# An antibody Fv against a histidine kinase domain, substitution by substitution

Our target comes from a Mucilaginibacter protein containing a signal transduction histidine kinase dimerisation/phosphoacceptor domain: MKSPAKDKTKANSPGKTSDDTLRTLKHDINNQLSNILLALEQLRYEIPDASEDCTFYLESISLSTKKINALLKETE

Our starting binder is an antibody Fv: VH: EVKLEESGGGLVQPGGSMKLSCVASGITISLVVTSWVRQSPEKGLEWVAEIEHAFGGSATHYAASVKGRFTISRDDSKSSVYLQMNNLRPEDTGIYYCTTGGVPVPGFAYWGQGTSLTVSS VL: DIVLTQSPASLAVSLGQRATISCRASESLFYADENLLNWFQQRPGQPPKLLIYAASKLYSGVPARFSGSGSGTDFSLNIHPMEEDDTAMYFCQQDYKLPYTFGGGTKLEIK

This is the structural model for those sequences.
Amino acid sequence: MKSPAKDKTKANSPGKTSDDTLRTLKHDINNQLSNILLALEQLRYEIPDASEDCTFYLESISLSTKKINALLKETE
Amino acid sequence: EVKLEESGGGLVQPGGSMKLSCVASGITISLVVTSWVRQSPEKGLEWVAEIEHAFGGSATHYAASVKGRFTISRDDSKSSVYLQMNNLRPEDTGIYYCTTGGVPVPGFAYWGQGTSLTVSS
Amino acid sequence: DIVLTQSPASLAVSLGQRATISCRASESLFYADENLLNWFQQRPGQPPKLLIYAASKLYSGVPARFSGSGSGTDFSLNIHPMEEDDTAMYFCQQDYKLPYTFGGGTKLEIK
Repeated sequence: MKSPAKDKTKANSPGKTSDDTLRTLKHDINNQLSNILLALEQLRYEIPDASEDCTFYLESISLSTKKINALLKETE
Repeated sequence: EVKLEESGGGLVQPGGSMKLSCVASGITISLVVTSWVRQSPEKGLEWVAEIEHAFGGSATHYAASVKGRFTISRDDSKSSVYLQMNNLRPEDTGIYYCTTGGVPVPGFAYWGQGTSLTVSS
Repeated sequence: DIVLTQSPASLAVSLGQRATISCRASESLFYADENLLNWFQQRPGQPPKLLIYAASKLYSGVPARFSGSGSGTDFSLNIHPMEEDDTAMYFCQQDYKLPYTFGGGTKLEIK
């Protein structure tokens, strides 16, 4: 389920503004970032004896994902 | 394995209050949208309320029929979502399901078994 | 609010044959190259179970005999071949905009 930014319209619908488009894009990006973290969580359950390198890469993806969210918040 | 378990339903008089709980395991609830959806013979399936994932600011939204009376909330440390229902009406009667998103769908991927609410004199 | 109208309300299909259930939306559900319509199965006494998302994409664990099609306002769920376990209620649901809404349901039975 999506926030008020989920009031989706066609890209070339009359009355849609560039501010509405950007807000919708930021919301959609945050949805994907949340999906990435959820997928990483589920993946950890599937590899309980992960090597140090594997654990490092999983953590690195998680940190990069959180940093992208922080950068998006700075534009608000 | 993702599991959602609702509780807190029962019989209540009109004007009364009730709090529903949903406990999640196998999933981090701050990463998914969680909704309450109710079902009755008269109205079928009705979306009631949602709370967004943390990246979406944990924003809440409500169906018009419950806005001002119902409050959804989430406690990440208890892996739980709640629905506080005040000023209950007979038309709020139904089975209440807790439901969450899952990869790759934003919502309604996982469902609990439901908890029954009856609002009657 | 977006109204989803399902037809037929009830359908009986012989084992091995094709069942087709229709859903019509009161406005287009198309967004960002996807049609935001989902299909659910509900057996008696059970919660809904997600079958199809984005009109045509099969959710994890769902048998390939389920398929979805359509775009804009007109959508279909197909089941072929029909099996005994497919006796249930079927609902379409839109997540295009708030409030999210469900169709009235179609009861599917074996002849």

The site is mostly helical, with a polar patch around target D28, N30 and N31 and a hydrophobic one at L33, L37 and L38. Heavy-chain I27, L31, V32 and V103 gather around L38, while heavy-chain F55 lies against L33, L37 and their polar neighbours. Heavy-chain T28 hydrogen bonds to target E41, heavy-chain H53 to N31, and light-chain Y31 to D28.

Residues are numbered sequentially along each chain, without an antibody numbering scheme. Every structure and every verdict on binding here comes from computation, not experiment. Each round starts from the best design so far and is compared with it.

## Round 1: heavy-chain F55M and light-chain Y100H

We begin with heavy-chain F55M and light-chain Y100H, which together are predicted to be neutral. The pose shifts, and M55, in CDR-H2, keeps most of the ring's packing, reaches target T65 and K66, and makes backbone hydrogen bonds to N30 and N69. Light-chain H100 loses the tyrosine's faint touch on target K2. The added contacts bring no net gain, so we keep the starting design.

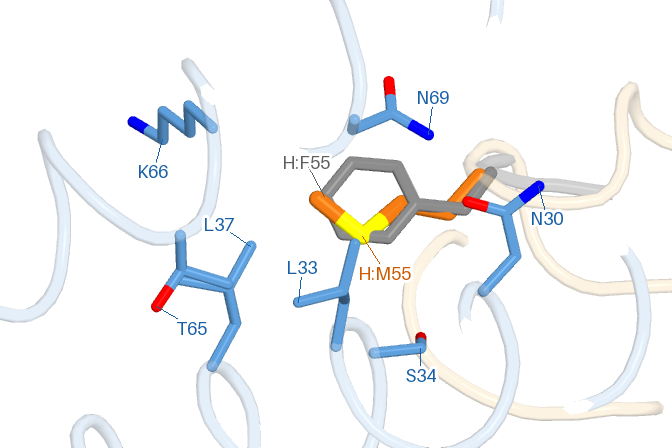
Heavy-chain F55M near target L33, L37 and K66, with the old side chain gray, the new one orange and target residues blue. Dashes in these pictures mark polar contacts in a single prediction; the text follows the consensus of the predictions, so the two can differ.

## Round 2: heavy-chain G102W

Heavy-chain G102W ranks lower. The glycine, in CDR-H3, only grazes target L38, and with tryptophan there is no reliable pose to inspect. Perhaps the indole has no room, or the loop needs glycine's flexibility.

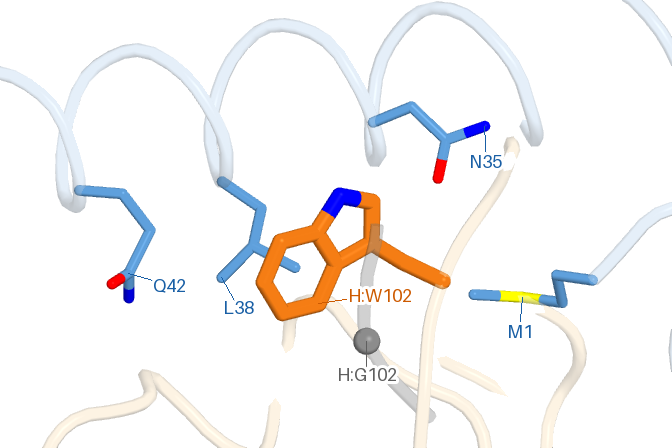
Heavy-chain G102W with target N35, L38 and Q42.

## Round 3: heavy-chain P106V and light-chain Y100L

Pairing heavy-chain P106V with light-chain Y100L leaves the ranking about level. The proline only brushed target M1, whereas valine packs against N31, and light-chain L100 has no lasting contact. The shifted pose also gives heavy-chain P104 a backbone hydrogen bond to target N35. Again, extra contacts do not add up to a gain, and we keep neither substitution.

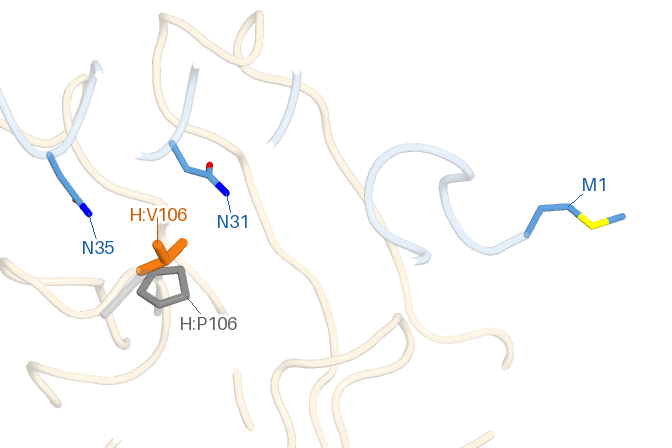
Heavy-chain P106V with target M1, N31 and N35.

## Round 4: heavy-chain V32S and light-chain Y31W

With heavy-chain V32S and light-chain Y31W, we get a poorer predicted binder. No dependable pose emerges, so we reason from the old contacts. Serine offers target L38 less nonpolar surface than valine, and tryptophan lacks the hydroxyl that tyrosine could offer D28. Either could be responsible.

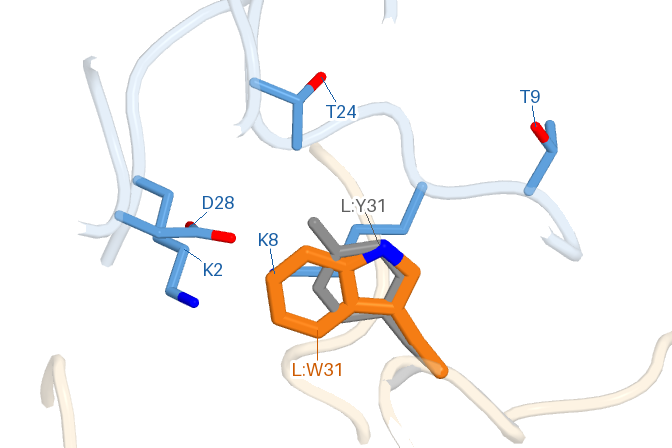
Light-chain Y31W, laid onto the earlier design's pose, with target T24 and D28.

## Round 5: light-chain Y100V

On its own, light-chain Y100V is predicted to be neutral. This CDR-L3 position swaps a glancing contact with target K2 for one with K6. It seems to contribute little, as histidine and leucine also suggested, and tyrosine stays.

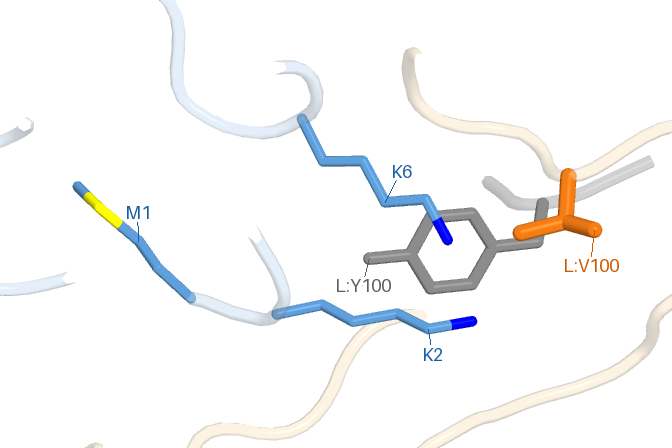
Light-chain Y100V with target M1, K2 and K6.

## Round 6: heavy-chain T28W and light-chain Y100I

Heavy-chain T28W with light-chain Y100I is predicted to diminish binding. The pose becomes uncertain. T28, in CDR-H1, had hydrogen bonded to target E41 through backbone and side chain. Since light-chain position 100 has been tolerant, replacing that small hydroxyl side chain is the likelier cause, though the pair cannot prove it.

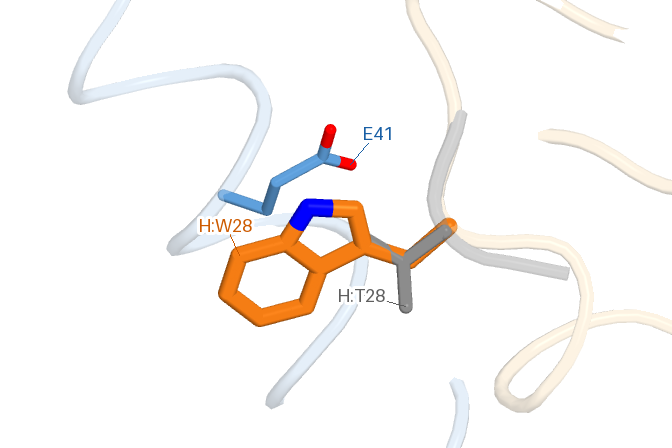
Heavy-chain T28W with target E41.

## Round 7: heavy-chain V33N

Next, heavy-chain V33N is predicted to be deleterious. The valine hardly meets target M1, and the variant has no trustworthy pose, so contacts do not explain this one. Valine may help shape CDR-H1. The starting design still stands.

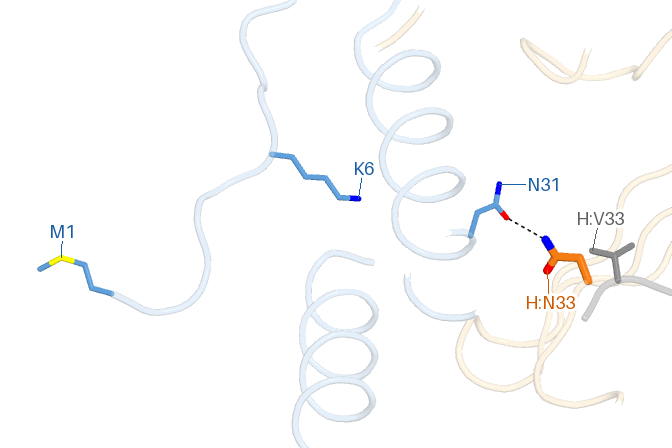
Heavy-chain V33N with target M1, K6 and N31.

## Round 8: light-chain Y31R/K97S

Light-chain Y31R/K97S ranks higher. In CDR-L1, arginine turns the hydrogen bond with target D28 into a salt bridge and packs against T24. Position 97 makes no sustained contact before or after. Elsewhere, heavy-chain F55 gains target T65 and K66, and heavy-chain H53 moves its packing from N31 to N30. Pairing a positive charge with the aspartate is the plausible explanation, although it is not tested alone. We carry both substitutions forward.

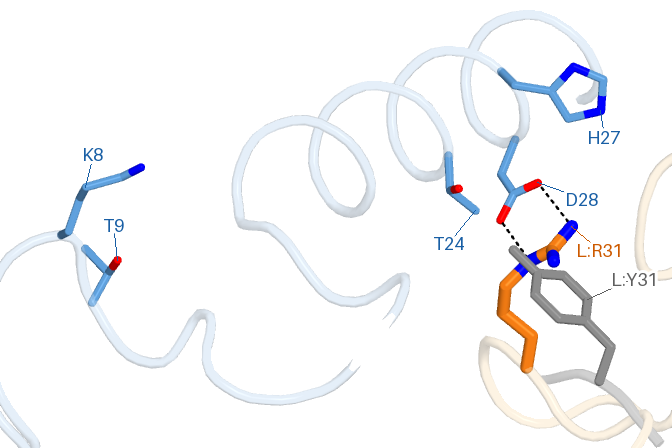
Light-chain Y31R with target T24, H27 and D28.

## Round 9: heavy-chain F55L and light-chain R31T

Combine heavy-chain F55L with light-chain R31T, and the design ranks lower. The pose shifts, and the short, uncharged threonine loses target D28 and T24. Leucine still covers L33, S34 and L37, but gives up packing on N30, T65 and K66 and the backbone hydrogen bond to N69. Both losses may matter, and we keep neither substitution.

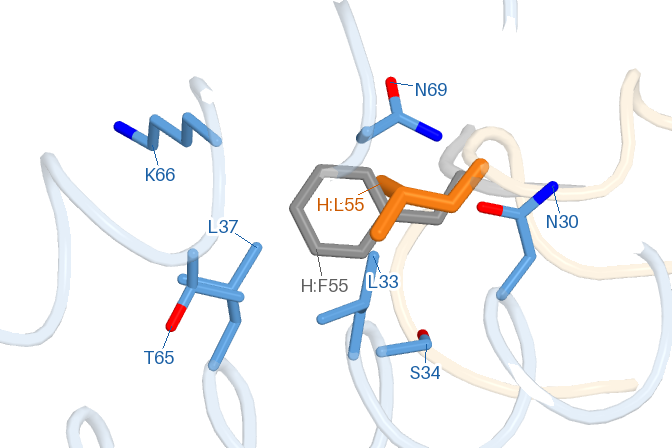
Heavy-chain F55L with target L33, L37, K66 and N69.

## Round 10: heavy-chain F55W/V103S

Heavy-chain F55W/V103S is a far poorer predicted binder. It yields no reliable pose. Tryptophan may be too bulky for the surface phenylalanine covered, while serine removes the nonpolar side chain that lay against target L38 and A39. We cannot divide the blame.

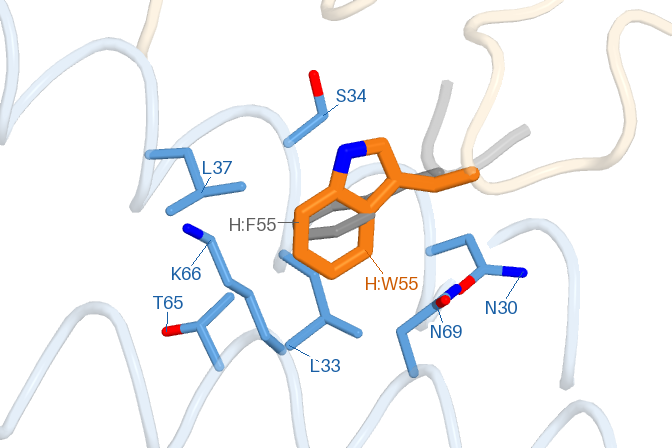
Heavy-chain F55W with target N30, L33, L37 and N69.

## Round 11: heavy-chain F55M

Now heavy-chain F55M comes alone, and it is predicted to boost binding. Methionine retains the backbone hydrogen bonds to target N30 and N69 and packs against S34, L37, K66 and N69. Packing on N30, L33 and T65 drops away, so the gain is not from wider coverage. A flexible chain may simply fit better than a rigid ring. In round 1 it came with light-chain Y100H and without Y31R/K97S, so context may explain the different result. M55 joins the best design so far.

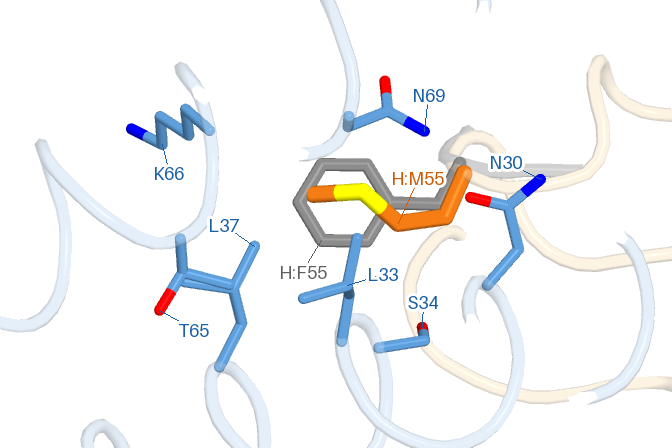
Heavy-chain F55M with target S34, L37, K66 and N69.

## Round 12: heavy-chain E52R and light-chain L98I

Together, heavy-chain E52R and light-chain L98I are predicted to be beneficial. In CDR-H2, the glutamate only skimmed target H27, whereas arginine, a long hydrogen-bond donor, bonds to N31. The pose shifts, light-chain I98 makes no lasting contact, and peripheral contacts with the target's N-terminus fall away. The new bond is a reasonable explanation, but the pair shares the credit, and both go forward.

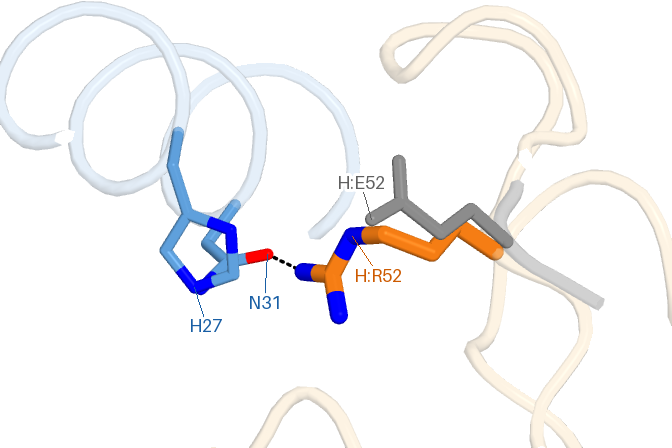
Heavy-chain E52R with target H27 and N31.

## Round 13: heavy-chain T28N and light-chain R31V

Heavy-chain T28N with light-chain R31V ranks far lower. Asparagine still hydrogen bonds to target E41 and adds packing there. In the shifted pose, valine leaves T24 and D28 for K8 and T9. The lost salt bridge is the main suspect, and new heavy-chain contacts with target N35 and Q42 do not compensate.

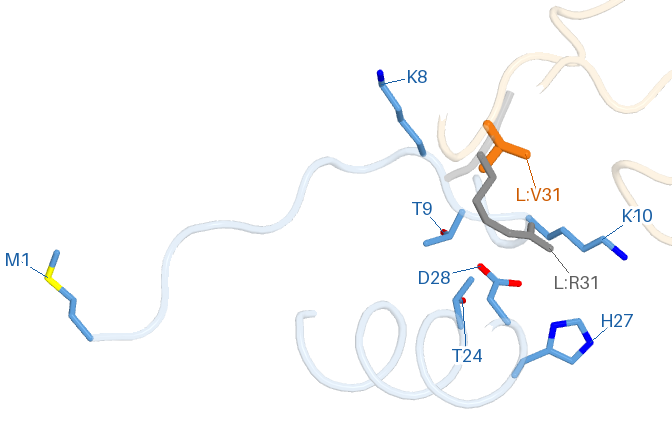
Light-chain R31V with target K8, T9, T24 and D28.

## Round 14: heavy-chain I27V and light-chain F30M

For heavy-chain I27V with light-chain F30M, predicted binding is essentially unchanged. The shorter valine only just reaches target L38, and light-chain position 30 has no steady contact either way. That bit of packing seems dispensable, but with no gain we keep neither substitution.

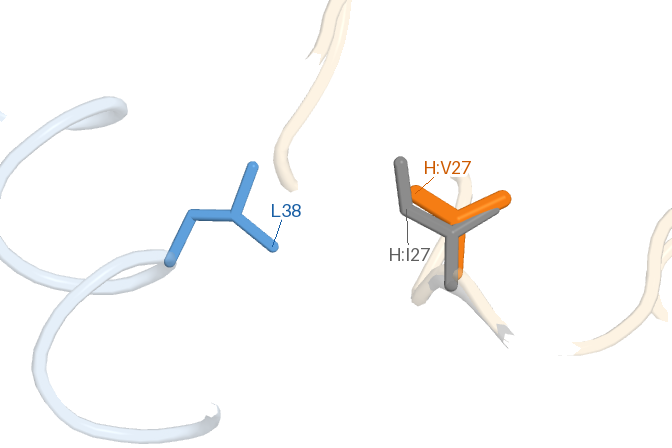
Heavy-chain I27V with target L38.

## Round 15: heavy-chain P104V and light-chain F30A

Heavy-chain P104V plus light-chain F30A is predicted to diminish binding sharply. Locally, little changes: valine grazes target N35 as proline did, and light-chain position 30 stays off the target. Yet light-chain R31 loses T24 and its D28 salt bridge, and heavy-chain P106 loses its packing on N31. Perhaps a large residue at 30, phenylalanine or methionine, holds the neighbouring arginine in place, or proline sets the shape of CDR-H3.

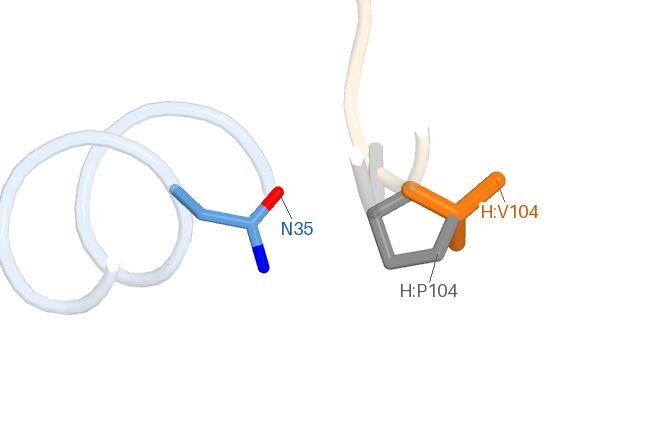
Heavy-chain P104V with target N35.

## Round 16: heavy-chain M55L/P104Q

Heavy-chain M55L/P104Q gives a poorer predicted binder. Leucine loses target K66 and the backbone hydrogen bond to N30. Q104 gains a backbone hydrogen bond to N35, but heavy-chain P106 again leaves N31, and heavy-chain V32 replaces I27 against L38. Leucine's shorter reach or the missing proline could be responsible, and we keep neither substitution.

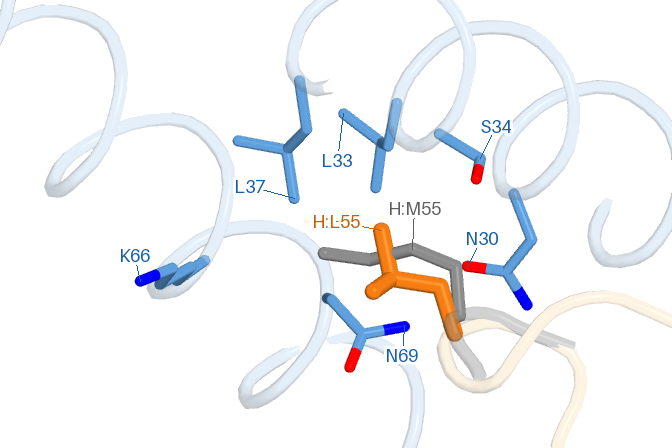
Heavy-chain M55L with target N30, L37, K66 and N69.

## The resulting design

The best overall is the round 12 design, carrying heavy-chain E52R/F55M and light-chain Y31R/K97S/L98I. It ranks far higher than the start, with moderate confidence in its predicted interface.

Here is its sequence: VH: EVKLEESGGGLVQPGGSMKLSCVASGITISLVVTSWVRQSPEKGLEWVAEIRHAMGGSATHYAASVKGRFTISRDDSKSSVYLQMNNLRPEDTGIYYCTTGGVPVPGFAYWGQGTSLTVSS VL: DIVLTQSPASLAVSLGQRATISCRASESLFRADENLLNWFQQRPGQPPKLLIYAASKLYSGVPARFSGSGSGTDFSLNIHPMEEDDTAMYFCQQDYSIPYTFGGGTKLEIK

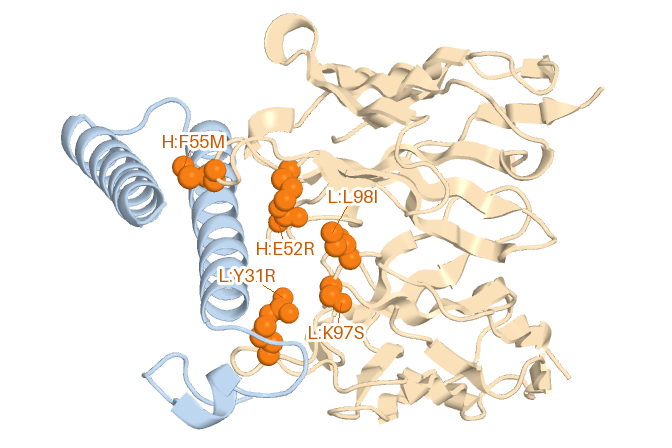
The whole final complex, target pale blue and binder pale orange, with side chains that differ from the start as orange spheres.

## What this target wants from a binder

The predictions favor arginine at light-chain 31, pairing with target D28, and hydrogen-bond donors for target N31, here heavy-chain R52 and H53. Both arginines arrived with a second substitution, so their individual credit remains an inference. At heavy-chain 55 they favor flexible, nonpolar methionine spanning target L37, K66 and N69, the only gain shown by a lone substitution. They also favor keeping nonpolar heavy-chain L31, V32 and V103 around target L38, and a small polar residue, heavy-chain T28, at E41.

The predictions argue against heavy-chain G102W and V33N. With less certainty, because these came in pairs, they disfavor tryptophan at heavy-chain 28 or 55, leucine at 55, serine at 32 or 103, and replacing P104. In the light chain, the same caution applies to tryptophan, threonine or valine at 31 and alanine at 30. Varying light-chain 100 brings no predicted gain, and extra contacts alone are no sign of a better design.